The surface this nanobody covers on its target, a DUF3135 domain-containing protein from Pseudoalteromonas, is formed by two helical stretches and the loop residues just beyond them. It mixes hydrophobic side chains with charged and polar ones, and the binder reaches it through CDR2 and CDR3. All structures and outcomes described here are computed predictions, with no experiment behind them.

Target sequence: MLVADYIETALNVAKKFELLRNPLLQELYLRRTHHEIMNKMCDPLIHNAIRKQCLEQLYKPLLALKRFYKVHNNTAQFLILEREARILSHEFNPF

Starting binder: DVQLVESGGGLVQPGGSLRLSCAASGFTLSSYNMGWFRQAPGKEREFIGAIIRGSSSTYYEVSEKGRFTISRDNSKNTLYLQMNSLRPEDTAVYYCAAGWGIFTPEYYQYWGQGTLVTVSS

Here is the predicted structure of the unmutated complex.
């Protein structure tokens, strides 16, 4: 399964919780999606082709988190996640 | 069995110093990002600092910079936290952790049991 397909499916689940007005579950699923992608990108035991896809696609859950935290007046939390992603992308770049 | 064991906690006077140790077994400590966190009673777990596998770059919570120093000794498979100029507000249970994250505790896979640091006159 392509990393992009996983992300699309996971973000659709988060969207359903947005429509149900359940921000706790929406946040949980957005954060889980982001961290699953980051964990795979950083894991040297994962096939390098998968790690490259994770790096290329990680902007998608990050943008969804950016919108979520902006709407919920918690931009500081997004900035922490963005900084973490930037550092780890540099340290564990699969390219 | 993967295990992290903190030690070195105790009672210390304000202004004092304390060095915490985190001994790792069942894995090579330098293969993971390692972090220090703390949790005071009734508060959320708070990030103190981390050291990145490979490069050994360090990252600290801004308010703690200059007082706390993370280091590791790969030959002893041990992580350290040197704490200087301690204040009563530093009273907490201190945890070491290993994982793939930096700042976010939920992205650390392995945690120690914690060691209590009490800063009081």

Residues are numbered sequentially along each chain, not by an antibody scheme. Each step mutates the best binder so far, called the reference, and is judged against it.

The first step is p.Glu106Arg, at a CDR3 glutamate that forms a salt bridge with target Arg31. In the prediction, this mutant looks like a step backward. The arginine finds no lasting partner on the target. The likely cost is the lost salt bridge, perhaps compounded by placing two positive charges near each other.

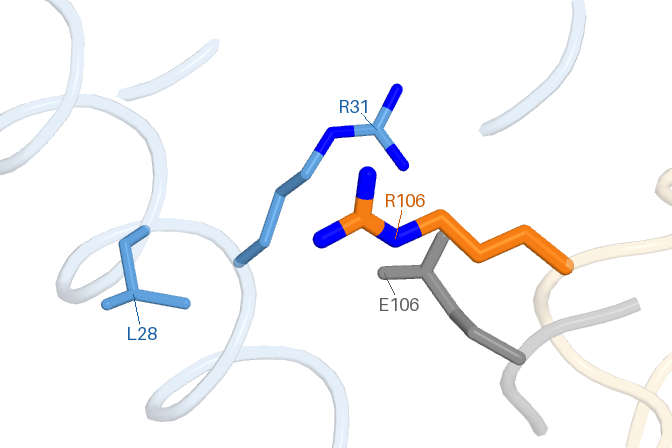
Close-up of p.Glu106Arg, with the old side chain in gray, the new one in orange, and target Leu28 and Arg31 in blue. Here and below, any dashes link polar atoms that lie close in one sampled model; the text goes by what most predictions agree on, which may be fewer bonds.

Next, p.Phe103Leu changes a CDR3 ring that lies against target Ile80, Arg83, Glu84 and Ile87, while its backbone hydrogen-bonds to Glu84. For this binder, the mutation is predicted to hinder binding. Leucine keeps these contacts except the one with Ile87, and new hydrogen bonds from binder Tyr59 to target Glu91 and from the binder's Tyr60 backbone to target Arg83 do not compensate. The smaller side chain probably covers this patch less well.

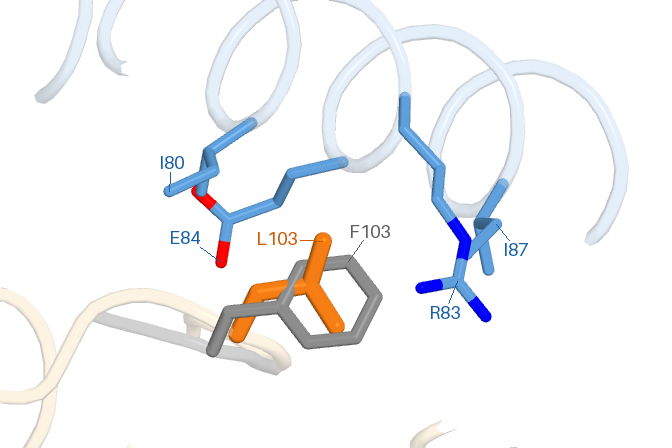
The p.Phe103Leu site with target Ile80, Arg83, Glu84 and Ile87.

The mutation p.Thr104Tyr enlarges a CDR3 residue that only grazes target Arg31, Leu81 and Glu84. With it, computed binding comes out weaker than for the reference. The tyrosine rests against all of those residues and target Ile80, and it hydrogen-bonds to target Gln77. These added contacts do not explain the decline.

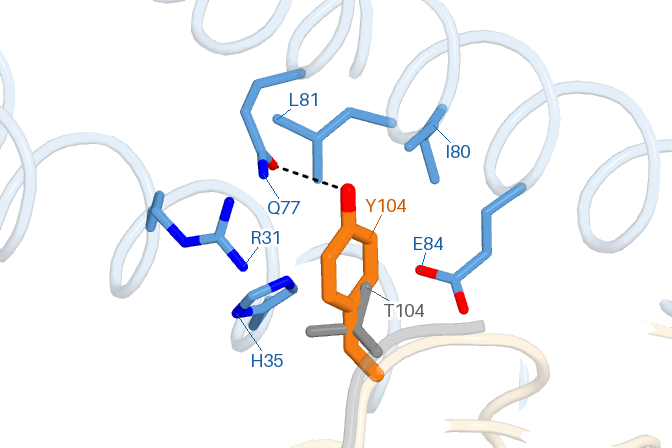
The p.Thr104Tyr site with target Arg31, Gln77, Ile80, Leu81 and Glu84.

With p.Phe103Arg, a charged side chain replaces the ring that meets target Ile80, Arg83, Glu84 and Ile87. The variant shows far poorer predicted binding. The binder can no longer be placed reliably on the target, so there are no new contacts to read. Plausibly, a positive charge is ill suited to a spot bordered by the target's isoleucines and Arg83, even with Glu84 nearby.

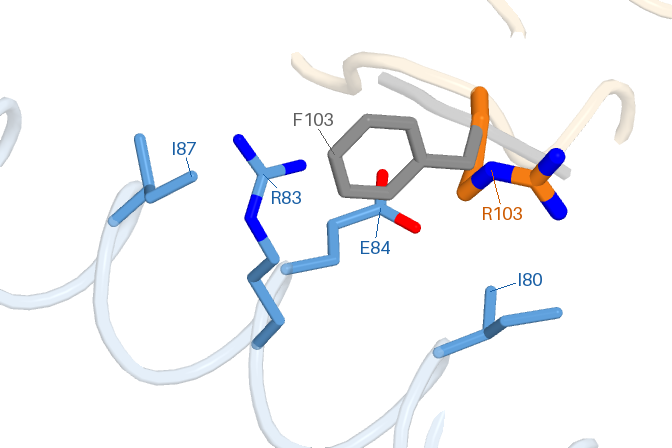
The p.Phe103Arg site with target Ile80, Arg83, Glu84 and Ile87.

In CDR2, p.Ser55Arg replaces a serine that hydrogen-bonds to target Glu91. Introduce it and what you get is a decline in modelled binding. The arginine lies along Glu91, forms a salt bridge with it and hydrogen-bonds to its backbone. All of that looks favorable, so the cause is unclear, though a long side chain may be costly to accommodate here. The starting design remains the reference.

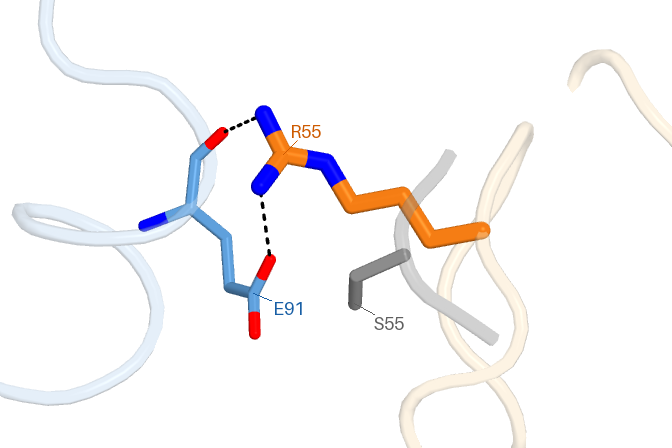
The p.Ser55Arg site with target Glu91.

The next step combines p.Ile52Leu + p.Arg53Lys + p.Trp100Phe + p.Tyr107His. In CDR2, Ile52 touches target Glu91 and Phe92, while Arg53 touches target Pro44 and Phe92 and hydrogen-bonds to the Cys42 backbone. In CDR3, Trp100 covers target Cys42, Asp43 and Pro44, and Tyr107 leans on target His35. Honestly, this mutant looks like an improvement in predicted binding, and it becomes the reference.

Binder Leu52 retains the contact with target Glu91, and Lys53 the one with target Phe92. Binder Phe100 covers the same residues as the tryptophan, while His107 hydrogen-bonds to target His35 and sits against both it and Met38. The fuller engagement of that helix may contribute, but this step cannot apportion credit among its mutations.

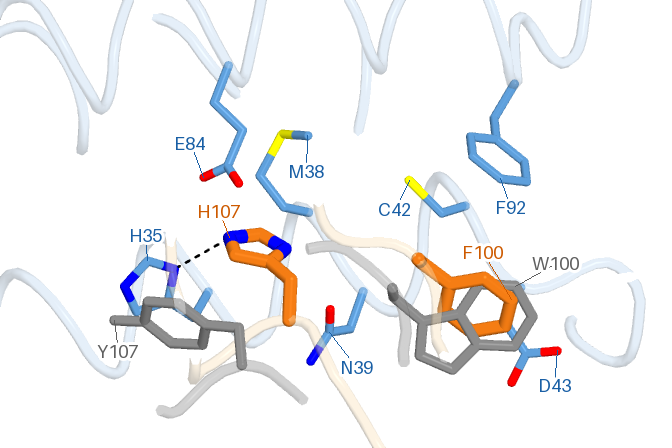
The p.Trp100Phe + p.Tyr107His sites with target His35, Met38, Asn39, Cys42 and Asp43.

In CDR1, p.Tyr32Lys alters a residue with no persistent contact on the target. For this binder, it is predicted to help binding, and it is carried forward. The lysine makes no stable contact either, but binder Phe100 leaves target Asp43 and Pro44 and settles against His35, Met38 and Asn39. The benefit is therefore probably indirect, with the change in CDR1 letting the CDR3 ring sit on the helix.

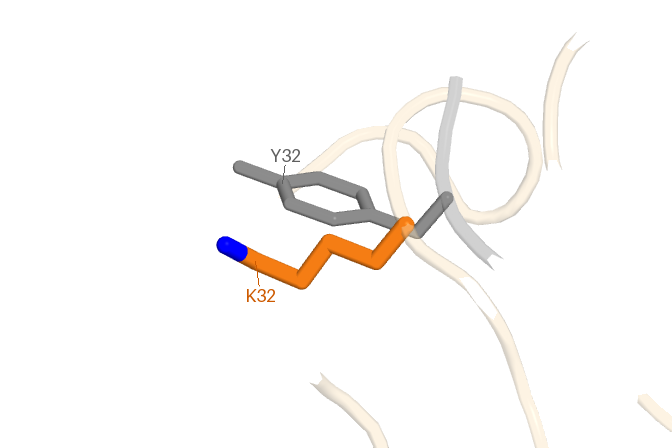
The p.Tyr32Lys site, with no target residue near enough to be drawn.

The mutation p.Ser57Lys lengthens a CDR2 residue that just brushes target Glu91. With it, predicted binding comes out stronger than for the reference, and the lysine is kept. It lies against Glu91 and forms a salt bridge, the likely source of the gain. Arginine at binder position 55 pairs with the same glutamate and does worse, so the placement or shape of the charged side chain seems to matter.

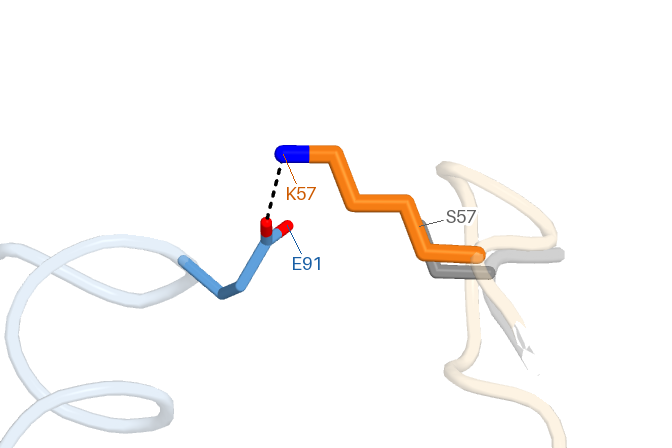
The p.Ser57Lys site with target Glu91.

Back in CDR3, p.Ile102His changes a residue that nestles against target Glu84, Ile87 and Leu88 and hydrogen-bonds to Glu84 through its backbone. The variant shows much poorer computed binding. No dependable arrangement of the complex emerges. A polar ring is presumably a bad substitute for a branched hydrocarbon on this hydrophobic part of the helix.

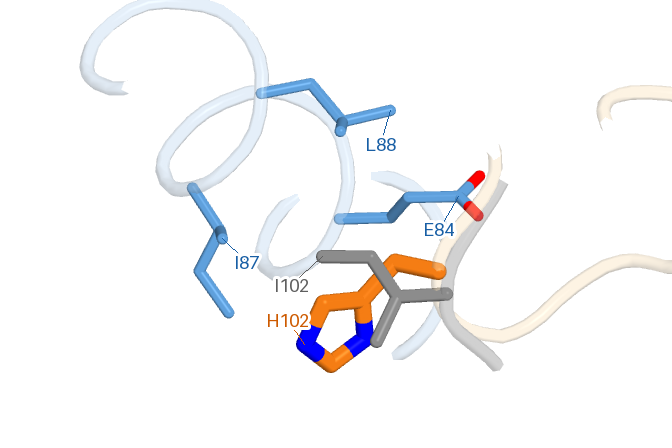
The p.Ile102His site with target Glu84, Ile87 and Leu88.

Next door, p.Gly101Trp puts a large side chain on a glycine that only skims target Glu84 and Leu88. Introduce it and what you get is a steep decline in predicted binding. The tryptophan contacts target His35, Met38 and Glu84 and hydrogen-bonds to Asn39. Meanwhile, binder Phe100 loses target His35 and Met38, and binder Ser55 loses its bond to target Glu91. The new ring appears to compete with its neighbor for the same surface.

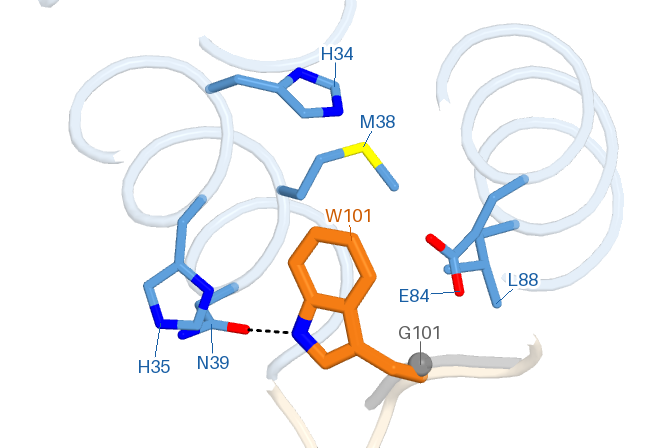
The p.Gly101Trp site with target His35, Met38, Asn39, Glu84 and Leu88.

The mutation p.Phe103Trp enlarges a ring that, in the current reference, touches target Arg83, Glu84 and Ile87, with a backbone hydrogen bond to Glu84. As modelled, this mutant looks like a large step backward. Tryptophan keeps those contacts, and binder Gln109 gains a hydrogen bond to target Asn39. However, target Glu91 loses its hydrogen bond from binder Ser55 and its close packing with binder Lys57. The extra bulk may shift the binder enough to loosen CDR2.

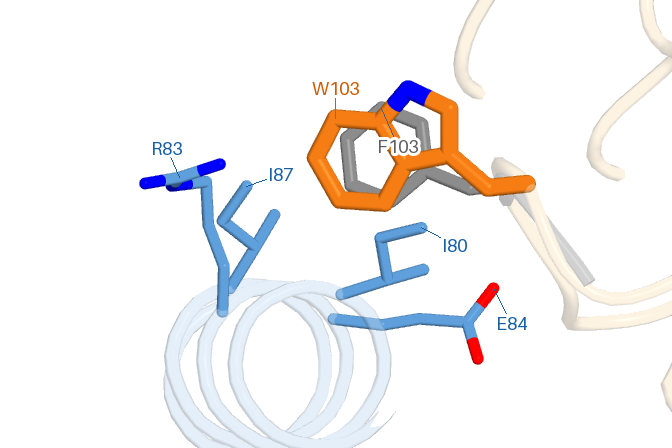
The p.Phe103Trp site with target Ile80, Arg83, Glu84 and Ile87.

With p.His107Tyr, the starting residue returns in place of a histidine that now rests on target His35 and hydrogen-bonds to target Glu84. For this binder, the reversion is expected to hinder binding severely. Tyrosine hydrogen-bonds to target His35 and touches His35, Met38, Glu84 and Leu88. Binder Phe103 picks up target Ile80 and binder Glu106 picks up target His35, but binder Phe100 loses His35. This isolates the value of histidine in the present background, possibly because it bonds to Glu84 without crowding Phe100.

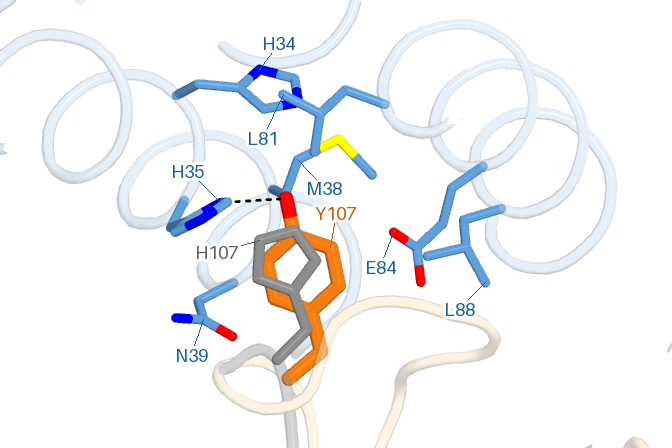
The p.His107Tyr site with target His34, His35, Met38, Glu84 and Leu88.

Another combination is p.Leu52Val + p.Lys53Ser + p.Tyr59Trp + p.Gly101Asn. Binder Leu52 touches target Glu91, and Lys53 touches target Phe92 and by now also hydrogen-bonds to the Cys42 backbone. Binder Tyr59 rests on target Ile87, and Gly101 lies at the fringe of target Glu84 and Leu88. With these mutations, predicted binding comes out far weaker than for the reference. The modelled complex is too uncertain to interpret, and no single mutation can be blamed.

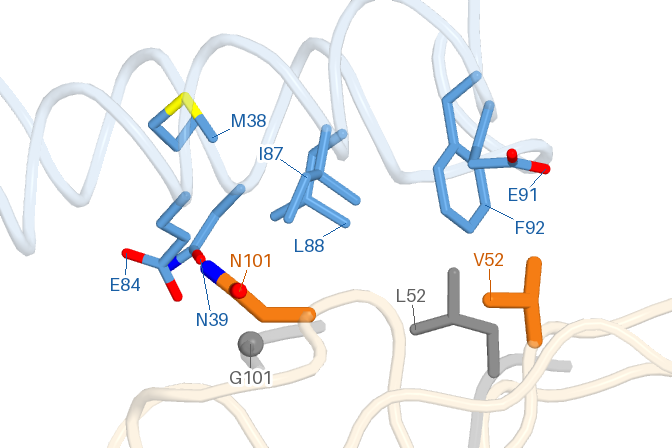
The p.Leu52Val + p.Gly101Asn sites with target Met38, Asn39, Glu84, Leu88, Glu91 and Phe92.

The mutation p.Phe100Ser removes the ring that spans target His35, Met38, Asn39 and Cys42. The variant shows far poorer binding in the prediction. Serine offers only a hydrogen bond to Asn39. New contacts from binder Phe103 to target Ile80 and from binder His107 to target Met38 and Glu84 do not make up the difference, which suggests that this position needs a broad packing surface.

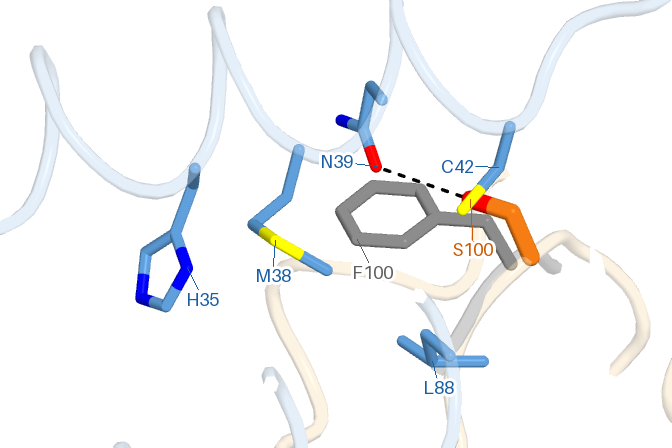
The p.Phe100Ser site with target His35, Met38, Asn39, Cys42 and Leu88.

Both contact loops change in p.Ser55Arg + p.Tyr59Arg + p.Ile102Val + p.Phe103Leu. Binder Ser55 hydrogen-bonds to target Glu91, and Tyr59 touches target Ile87. Binder Ile102 and Phe103 both engage target Glu84 and Ile87, and they reach Leu88 and Arg83 respectively. Introduce the set and what you get is a sharp decline in computed binding.

Binder Arg55 forms a salt bridge with target Glu91 while binder Lys57 loses its hold there, and Arg59 has no stable partner. Binder Val102 and Leu103 keep their backbone bonds, but the valine no longer packs against target Glu84 and the leucine trades target Ile87 for Ile80. Binder Tyr60 gains contact with target Ile87, and binder His107 adds a hydrogen bond to target His35 and packing against Glu84. Competition for Glu91 and thinner packing may both contribute, though their effects cannot be separated.

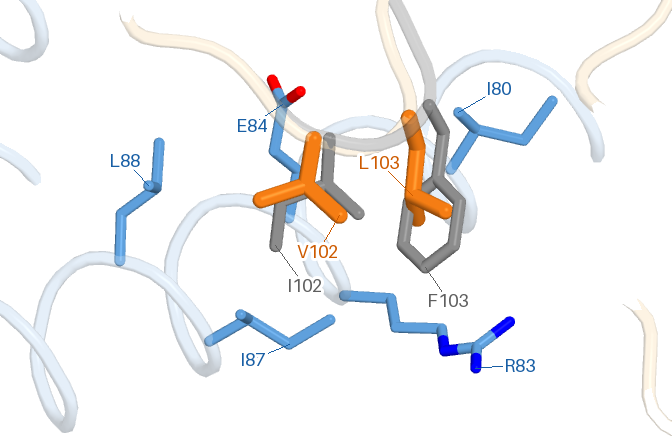
The p.Ile102Val + p.Phe103Leu sites with target Ile80, Arg83, Glu84, Ile87 and Leu88.

In p.Gly54Lys + p.Ser56Gly + p.His107Tyr + p.Gln109Asp, only the histidine starts with consistent contacts, to target His35 and Glu84. Honestly, the mutant looks like a step backward in predicted binding. Binder Tyr107 hydrogen-bonds to target His34 and touches His35, Met38 and Glu84. Binder Lys54 scarcely reaches target Glu91, and the binder's Gly56 and Asp109 remain unengaged. Binder Phe103 gains target Ile80, but binder Lys57 loses its packing and salt bridge with Glu91. That loss and the tyrosine are both plausible causes.

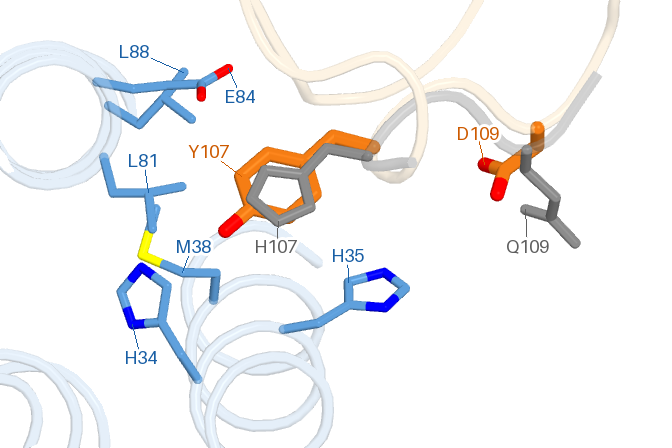
The p.His107Tyr + p.Gln109Asp sites with target His34, His35, Met38 and Glu84.

The mutation p.Phe100Tyr adds a hydroxyl to the ring lying on target His35, Met38, Asn39 and Cys42. For this binder, it is predicted to be roughly binding-neutral, and the reference keeps phenylalanine. Tyrosine preserves the packing, extends it to target Leu88, and hydrogen-bonds to both the side chain and backbone of His35. Those bonds may only repay the cost of taking the hydroxyl out of water.

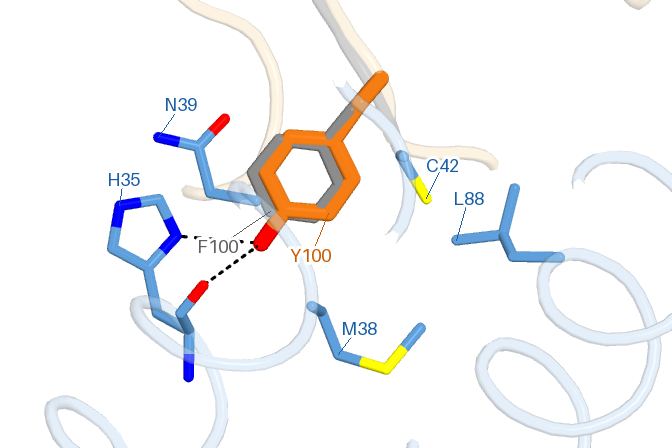
The p.Phe100Tyr site with target His35, Met38, Asn39, Cys42 and Leu88.

The best design overall carries p.Tyr32Lys + p.Ile52Leu + p.Arg53Lys + p.Ser57Lys + p.Trp100Phe + p.Tyr107His. It is predicted to bind far better than the starting design, and its interface is modelled with confidence.

Final binder: DVQLVESGGGLVQPGGSLRLSCAASGFTLSSKNMGWFRQAPGKEREFIGAILKGSSKTYYEVSEKGRFTISRDNSKNTLYLQMNSLRPEDTAVYYCAAGFGIFTPEHYQYWGQGTLVTVSS

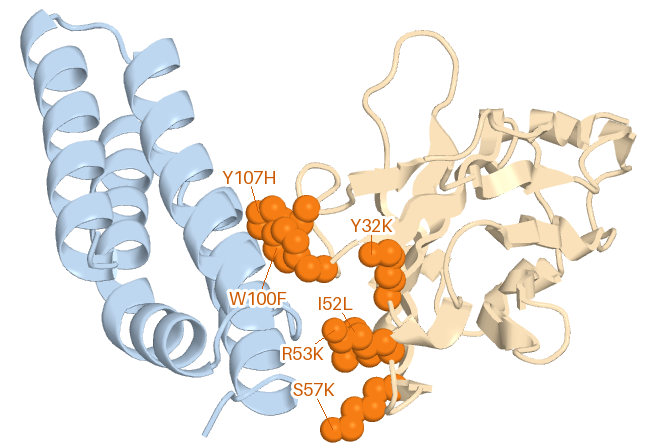
The whole final complex, with the target in pale blue, the binder in pale orange, and side chains that differ from the start as orange spheres.

Against this target, the predictions favor a CDR3 with closely fitted hydrophobic side chains. Binder position 100 suits phenylalanine or tyrosine, lying on target His35, Met38, Asn39 and Cys42. Position 102 suits isoleucine against target Ile87 and Leu88, and position 103 prefers phenylalanine to leucine, tryptophan or arginine. Target Glu84 is the polar anchor, taking hydrogen bonds from the binder's backbone at 102 to 104 and from its Thr104 and His107 side chains. An acidic residue at binder position 106 pairs with target Arg31.

In CDR2, the favored arrangement surrounds target Glu91 with binder Leu52, a small hydrogen-bonding Ser55 and a positive Lys57. Binder Lys53 meets target Cys42 and Phe92, and binder Tyr59 covers target Ile87. Lysine at binder position 32 appears to help from outside the interface.

The predictions argue against large aromatics at binder positions 101, 104 and 107, histidine at 102, a small polar residue at 100, and arginine at 55 or 106. Extra contacts alone are a poor guide, especially when they come at the expense of those that binder Phe100 and Lys57 already make.